Editing a minibinder against a GAF domain

The target is a GAF domain-containing protein from Methylobacterium.

Target sequence: MDRSQVKLEEAHHRLLRVRSLDELVIVLRETARQIAGSDGIAVVLRDGAFCRYVAEDAVGPLWRGQRFPLEACISGWAMLNRQPAVVPDIERDPRVPAWAYKAASMRSLVMVPIGAPVPVAALGSYWCTFVEPDPDTVQRLQALADMATAALTRLHFAVA

Starting binder: MSESDKESLREYLKQMMGKGASKEETRNLLRRISPEYLAGVKEYAADEDNSEAREFFSDFFDF

A model of the two together, with the target as the first chain:
Amino acid sequence: MDRSQVKLEEAHHRLLRVRSLDELVIVLRETARQIAGSDGIAVVLRDGAFCRYVAEDAVGPLWRGQRFPLEACISGWAMLNRQPAVVPDIERDPRVPAWAYKAASMRSLVMVPIGAPVPVAALGSYWCTFVEPDPDTVQRLQALADMATAALTRLHFAVA
Amino acid sequence: MSESDKESLREYLKQMMGKGASKEETRNLLRRISPEYLAGVKEYAADEDNSEAREFFSDFFDF
Repeated sequence: MDRSQVKLEEAHHRLLRVRSLDELVIVLRETARQIAGSDGIAVVLRDGAFCRYVAEDAVGPLWRGQRFPLEACISGWAMLNRQPAVVPDIERDPRVPAWAYKAASMRSLVMVPIGAPVPVAALGSYWCTFVEPDPDTVQRLQALADMATAALTRLHFAVA
Repeated sequence: MSESDKESLREYLKQMMGKGASKEETRNLLRRISPEYLAGVKEYAADEDNSEAREFFSDFFDF
């Protein structure tokens, strides 16, 4: 079993046991980069009409602590459209504010929304190269997002 | 728009300007965002104390 699959199984086990949104975010931050095999990941929470970047694990600083309008960032696009965004070239995708990615040296990304029926979070994975993320990588990220969605649903009914 | 939302929008616009968003990128944003946020951008750019913003956004609004 390869390292990304082992890490996905670890994330699954941990997500079944999270007792709060904060714990869910920690699991994603600690596991998602190895699951994706990427140069960075970011965890994003919906905060009204904004995306709030709350956690990251990357080769260099991303956007942790910042808020972007939902309509002005790729995480917002994924949540609003309720579907993943696969972006092989950040500079050629008009949905992505390329100016925001220059300092981070990220060239491609996958953004997967989390939460159902209306997403309230997103997980982003970034690469410093223009290599298209392969279908297996996107599938692993989607599986992780599905596990996180199930955890959110459980937390909502248990805490509400 | 709440005051918290206005402050977050201002912070975003400061980054956009400071990191040198192109005219094409700026146009794409302004066409995509809702009228409430567009009015917030115009308010930010029209602030007499914010000459940098007024210059940056001058091609997109009539002041």

None of these binders has been made or tested; all structures and outcomes are computed predictions.

Step 1. The edits are Ser8→Arg/Tyr12→Leu/Ala21→Gly/Glu25→Lys. The binder's Ser8 meets the target's Phe50 and Arg67, Tyr12 covers target Phe68, Pro69, Ala72 and Trp99, and Ala21 and Glu25 also touch Trp99. True or false: these edits weaken predicted binding? Result: True, and by a lot, so the start remains the working design. The variant cannot be placed reliably. Arg8 may repel the target's Arg67, but any of the edits could be responsible.

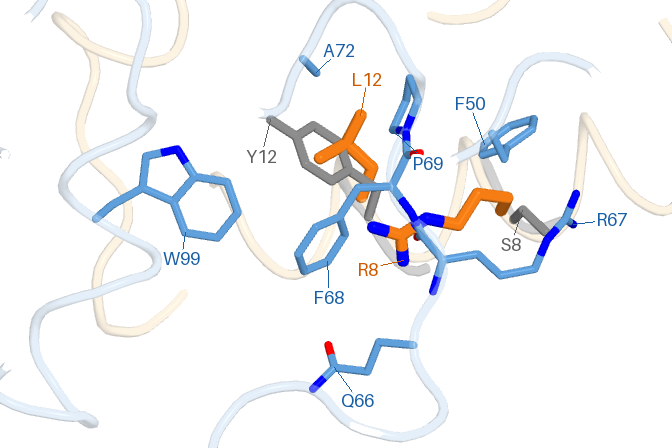
Tyr12→Leu and Ser8→Arg, overlaid on the earlier pose near Phe50, Arg67 and Trp99, with old side chains gray, new ones orange and target residues blue. Only one of the repeated predictions is pictured each time, with dashes for its possible hydrogen bonds; only those that persist from model to model count as bonds in the text.

Step 2. In Ser4→Glu/Arg32→Lys, Ser4 only grazes the target's Arg67, while Arg32 hydrogen-bonds to the target backbone at Glu71 and Pro94. Which better describes the variant, a stronger binder than the working design or a weaker one? Result: Neither; predicted binding is about equal, and the edits are dropped. Glu4 forms a salt bridge with target Arg52 but nears the like-charged Asp47. Lys32 keeps only the Glu71 bond, so gains and losses may cancel.

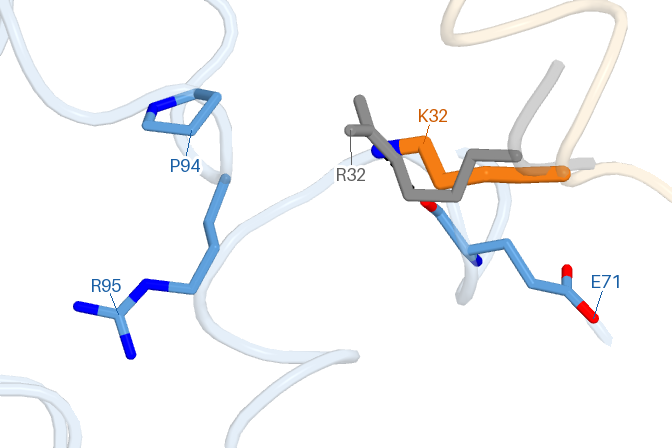
Arg32→Lys beside target Glu71, Pro94 and Arg95.

Step 3. Met16→Asn/Leu29→Met replaces side chains resting on the target's Trp99 and Ala72, respectively. Could you check whether this gives the target a stronger partner? Result: No, a far weaker one in the prediction, and it is discarded. No dependable pose emerges. Short, polar asparagine is probably a poor substitute for methionine against a tryptophan ring, though it is not tried alone.

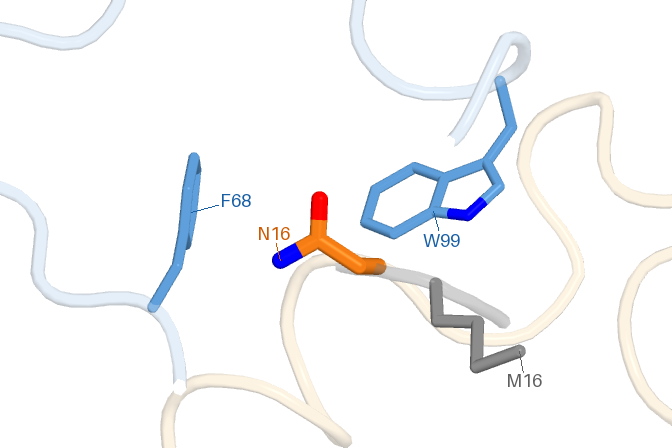
Met16→Asn, overlaid on the earlier pose near target Phe68 and Trp99.

Step 4. Tyr12→Asn/Ala21→Phe/Leu29→Ile/Tyr37→Gly alters the residues lying on the target's Phe68, Ala72 and Trp99, along with Tyr37, which touches target Ala49 and Pro69. What is your assessment: does this damage binding? Result: It does; predicted binding suffers badly, and the working design stays. The binder's placement becomes uncertain. Losing both tyrosines plausibly removes too much of the surface that covers this hydrophobic patch.

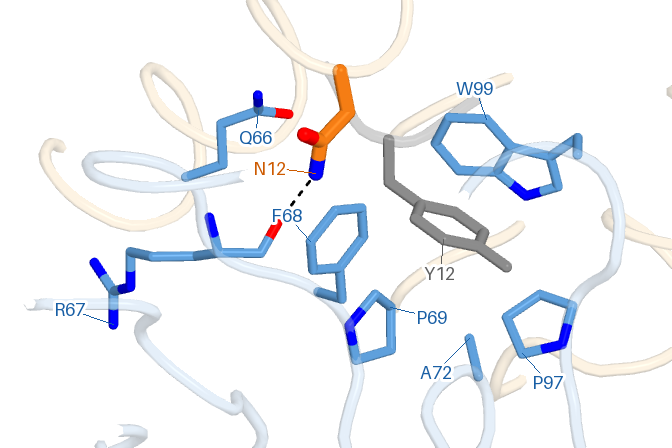
Tyr12→Asn near target Phe68, Pro69, Ala72 and Trp99.

Step 5. Arg32→Lys/Ile33→Asp changes the arginine bonded to the target's Glu71 and Pro94 and an isoleucine that just brushes Glu71. True or false: the variant is a weaker binder? Result: True, it is predicted to be weaker and is set aside. Both new residues make only glancing contact with Glu71. The lost hydrogen bonds, or an added negative charge near that glutamate, may explain the decline.

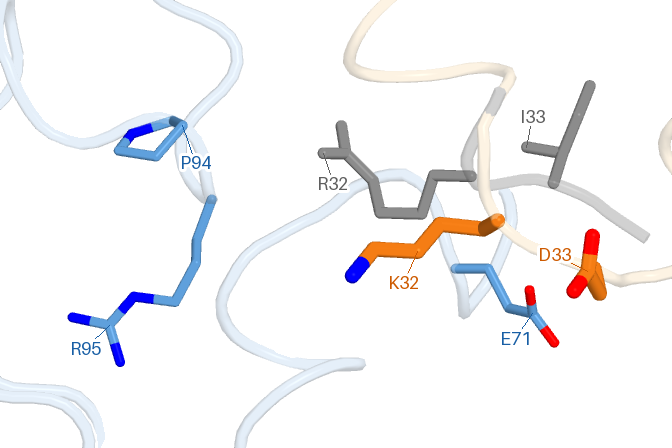
Arg32→Lys and Ile33→Asp beside target Glu71 and Pro94.

Step 6. The edits are Tyr12→Ile/Lys19→Asn/Leu29→Tyr/Arg32→Lys. Tyr12 spans the target's hydrophobic patch, Lys19 leans on target Trp99, Leu29 touches Ala72, and Arg32 bonds to Glu71 and Pro94. Is the variant better described as stronger or weaker? Result: Much stronger, as modelled, and it becomes the working design. Ile12 retains Phe68, Pro69 and Trp99, while Tyr29 reaches both Ala72 and Trp99. Asn19 hydrogen-bonds to Trp99's backbone as the binder's Glu25 stops doing so, and Lys32 touches Ala72 and bonds to Pro94's backbone. A smaller residue at 12 may make room for a ring at 29, although the credit belongs to the set.

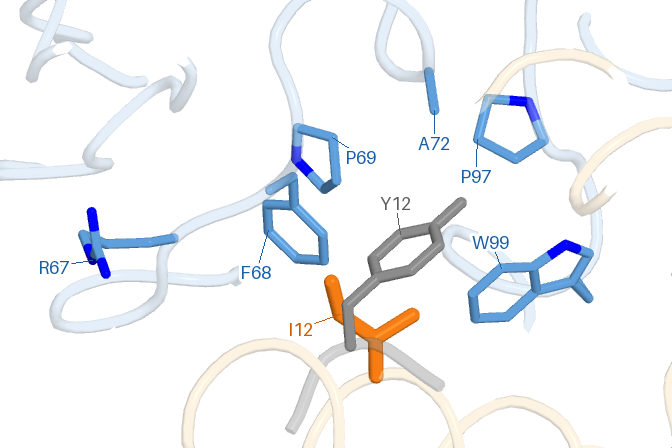
Tyr12→Ile against target Phe68, Pro69 and Trp99.

Step 7. In Asp5→His/Glu11→Asn/Ile12→Val/Lys32→Arg, Asp5 has a salt bridge to the target's Arg67, Glu11 has no lasting contact, and Ile12 and Lys32 sit as just described. Would you check whether the target gains a stronger partner? Result: No, the predicted partner is far weaker, and the edits are rejected. With no trustworthy pose to inspect, removal of the Asp5 charge and the shorter reach of Val12 are only suspects.

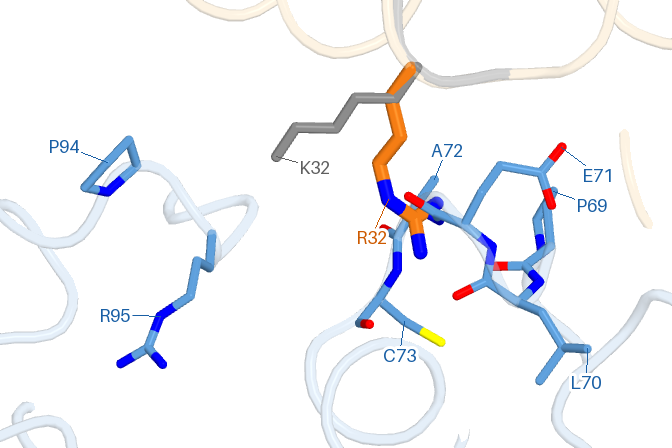
Lys32→Arg, overlaid on the earlier pose near target Glu71, Ala72 and Pro94.

Step 8. Ser4→Glu/Gly40→Val changes a serine that now hydrogen-bonds to the target's Arg67 and a third-helix glycine with no steady target contact. Does this harm binding, in your judgment? Result: It doesn't; predicted binding improves, and both edits are kept. Glu4 lies against Arg67 and pairs with target Arg52, despite nearby Asp47. Val40 stays off the interface but might steady the helix, which flexible glycine tends to loosen. Since Glu4 brought no net gain in step 2, either Val40 or the changed surroundings may matter.

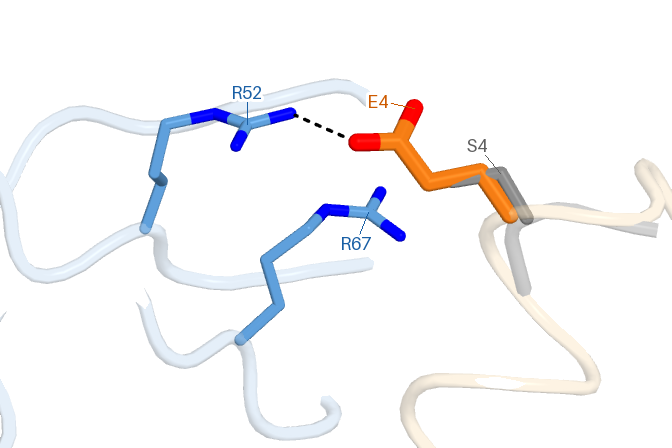
Ser4→Glu beside target Arg52 and Arg67.

Step 9. Of the residues changed by Glu11→Asn/Leu13→Ala/Tyr37→Ser/Asp49→Gly, only Tyr37 steadily touches the target, at Phe50 and Pro69. True or false: this makes a weaker binder? Result: False, it is predicted to be stronger, and all the edits carry forward. None of the new residues holds a contact, but the binder's Leu9 now reaches target Phe50, and Tyr29 reaches Pro97. Trimming bulky side chains may let the helices settle more snugly.

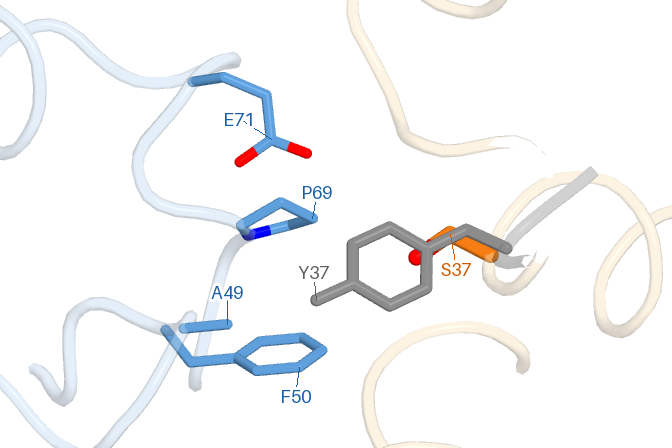
Tyr37→Ser near target Phe50 and Pro69.

Step 10. In Ile12→Tyr/Asn19→Phe, Ile12 rests on the target's Phe68, Pro69 and Trp99, and Asn19 bonds to Trp99's backbone. Which fits this variant, stronger or weaker? Result: Far weaker by prediction, so it is not kept. Phe19 touches target Trp99 and Ala103 but cannot supply the side-chain hydrogen bond. Tyr12 takes up Ala72, and the binder's Tyr29 loses Pro97 and Trp99, suggesting that the two tyrosines compete for space.

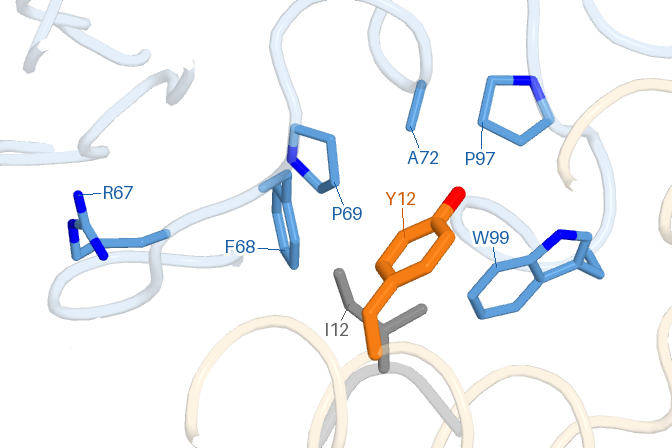
Ile12→Tyr near target Phe68, Ala72 and Trp99.

Step 11. Gln15→His/Glu25→Phe replaces a hydrogen-bond partner of the target's Gln66 and a glutamate lying against Trp99. If you have a moment, can you tell whether the target gets a stronger partner? Result: No, a much weaker one is expected, and the working design stands. The pose is unresolved. Histidine may miss the bond that flexible glutamine makes, or phenylalanine may crowd Trp99.

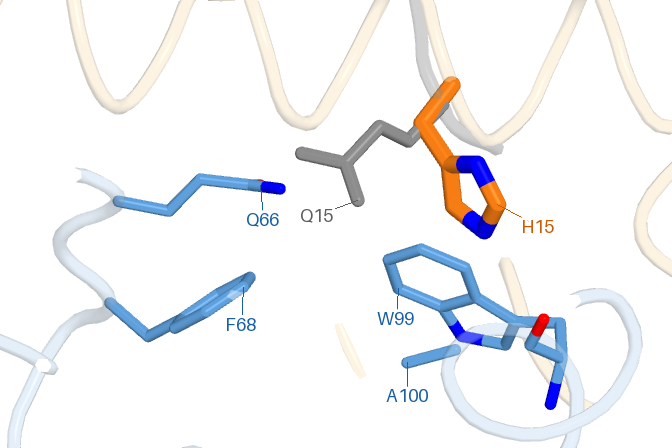
Gln15→His, overlaid on the earlier pose near target Gln66 and Trp99.

Step 12. In Ser8→Glu/Ala21→Lys, Ser8 touches the target's Phe50 and hydrogen-bonds to Arg67, while Ala21 sits against Trp99. How do you assess it: is binding damaged? Result: It is; modelled binding falls steeply, and the pair is dropped. No convincing complex forms. Glutamate could in principle pair with Arg67, but as in step 1, a long side chain at 8 accompanies a large loss. Space may be tight there, though position 21 changes both times too.

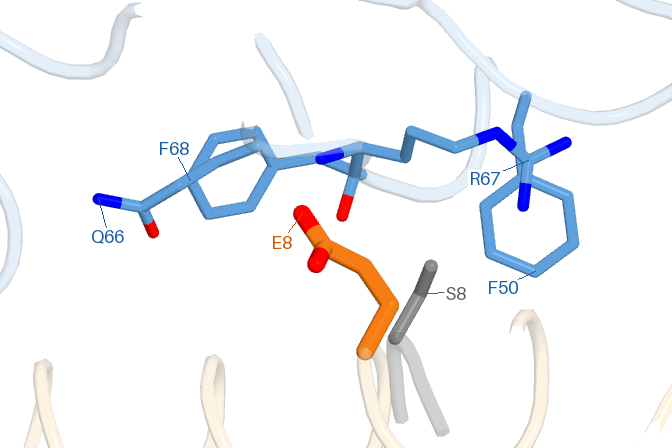
Ser8→Glu, overlaid on the earlier pose near target Phe50 and Arg67.

Step 13. Glu4→Asp/Leu9→His alters the glutamate now salt-bridged to the target's Arg67 and the leucine on Phe50. True or false: binding weakens? Result: True, predicted binding weakens greatly, and neither edit stays. Asp4 offers Arg67 only a backbone hydrogen bond, while His9 still touches Phe50. Farther off, the binder's Tyr29 loses target Pro97 and Trp99. A shorter acid or a more polar residue at 9 may shift the whole binder.

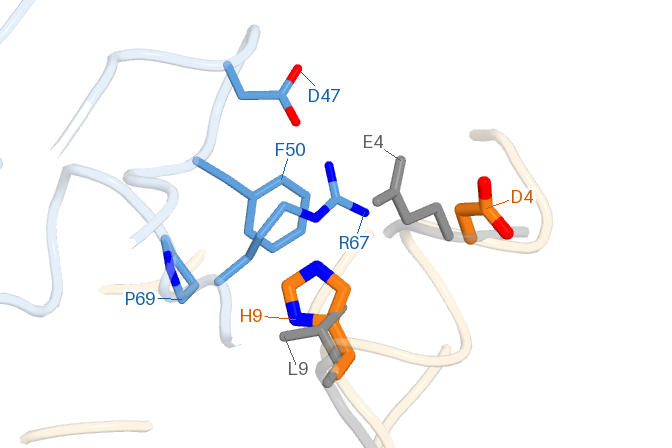
Glu4→Asp and Leu9→His near target Asp47, Phe50 and Arg67.

Step 14. Ile33→Glu/Ser34→Leu changes a loop where Ile33 touches the target's Pro69 and the backbone of Ser34 bonds to Glu71. Is the better description stronger or weaker? Result: Much weaker, as computed, and the loop stays as it was. The variant finds no clear seat. As in step 5, an acid at 33 may be repelled by target Glu71, and Leu34 could also reshape the loop.

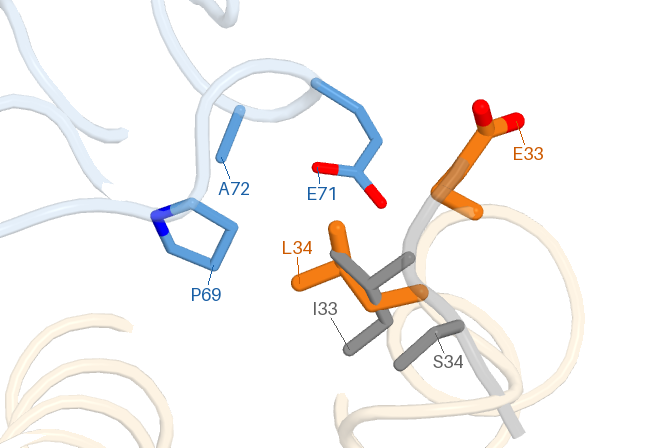
Ser34→Leu and Ile33→Glu near target Pro69, Glu71 and Ala72.

Step 15. The edits are Ile12→Phe/Tyr29→Phe/Ile33→Val/Val40→Ala. Ile12 and Tyr29 share the target's Trp99, Ile33 touches Pro69, and Val40 is off the interface. Could you check whether this yields a stronger partner? Result: No, a far weaker one is predicted, and it is discarded. Phe12 spreads onto target Ala72, Phe29 lacks the Pro97 and Trp99 contacts, and Val33 loses Pro69. The binder's Asn19 and Lys32 also lose their bonds to the target backbone. A ring at 12 again seems to displace its neighbors.

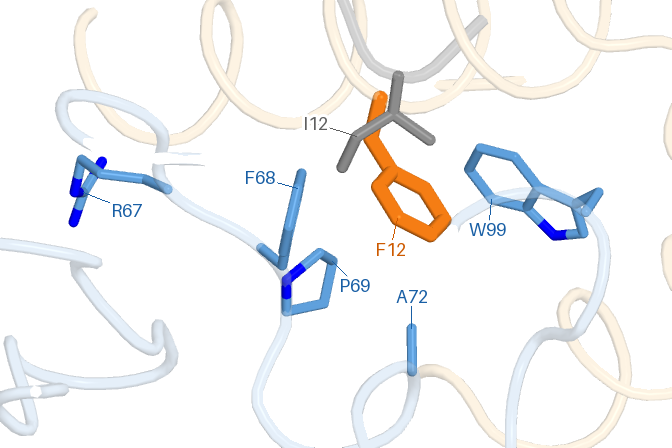
Ile12→Phe against target Phe68, Pro69, Ala72 and Trp99.

Step 16. In Ala21→Ser/Glu25→Ala/Tyr29→Glu/Ile33→Trp, the first three original residues all touch the target's Trp99, and Ile33 touches Pro69. Would you judge this damaging to binding? Result: Yes; predicted binding suffers heavily, and the edits are left behind. Ser21 only skims Trp99 and Ala25 loses it. Glu29 still meets target Pro97 and Trp99, while Trp33 contacts Ala72 instead of Pro69. Thinner, more polar cover around Trp99 is a plausible cause.

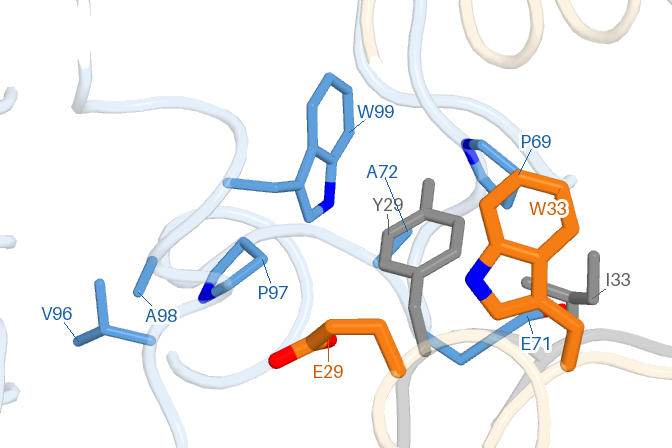
Tyr29→Glu and Ile33→Trp near target Ala72, Pro97 and Trp99.

Step 17. Ile12→Tyr/Lys32→Arg restores two starting residues, replacing the isoleucine on the target's hydrophobic patch and the lysine at target Ala72 and Pro94. True or false: the binder becomes weaker? Result: True, far weaker in the prediction, so the working design is unchanged. Arg32 only rests against target Glu71, Tyr29 loses Pro97 and Trp99, and Asn19 loses its hydrogen bond. The echo of steps 10 and 15 points to bulk at 12, though that is never isolated.

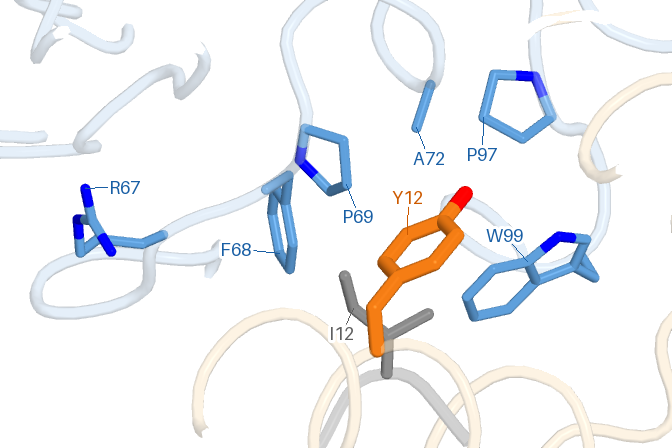
Ile12→Tyr near target Phe68, Pro69, Ala72 and Trp99.

The best design overall comes from step 9 and combines the edits of steps 6, 8 and 9. It is predicted to bind far better than the start, with a confidently modelled interface.

Final binder: MSEEDKESLRNIAKQMMGNGASKEETRNYLRKISPESLAVVKEYAADEGNSEAREFFSDFFDF

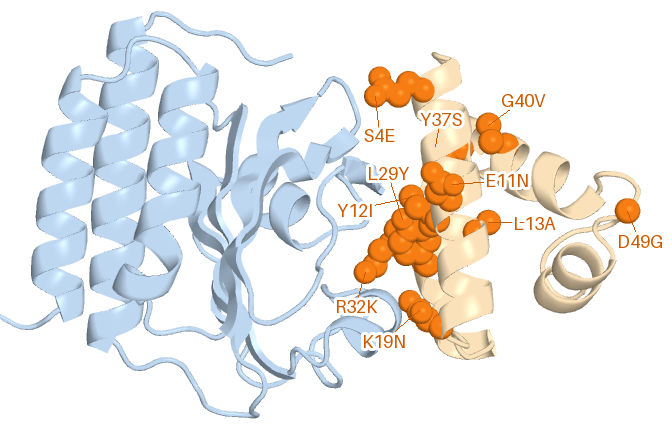
The final complex, with the target pale blue, the binder pale orange and side chains that differ from the start as orange spheres.

The predictions favor a binder that fits closely over the target's Phe68, Pro69, Ala72, Pro97 and Trp99. On the binder, that means a medium-sized hydrophobic Ile12 beside an aromatic Tyr29, with Met16, Ala21 and Glu25 surrounding Trp99 and Ile33 on Pro69. Near the target's Arg67 and Phe50, they favor acidic Glu4 and Asp5, a small polar Ser8 and a nonpolar Leu9. Hydrogen bonds complete the interface: binder Gln15 to target Gln66, Asn19 and Lys32 to the target backbone at Trp99 and Pro94, and the backbone of Ser34 to Glu71.

The predictions disfavor an aromatic ring at binder position 12 alongside one at 29, long charged side chains at 8, acids at 33, and less nonpolar cover for the target's Trp99. Because every step combines edits, these preferences are inferences from patterns rather than isolated effects.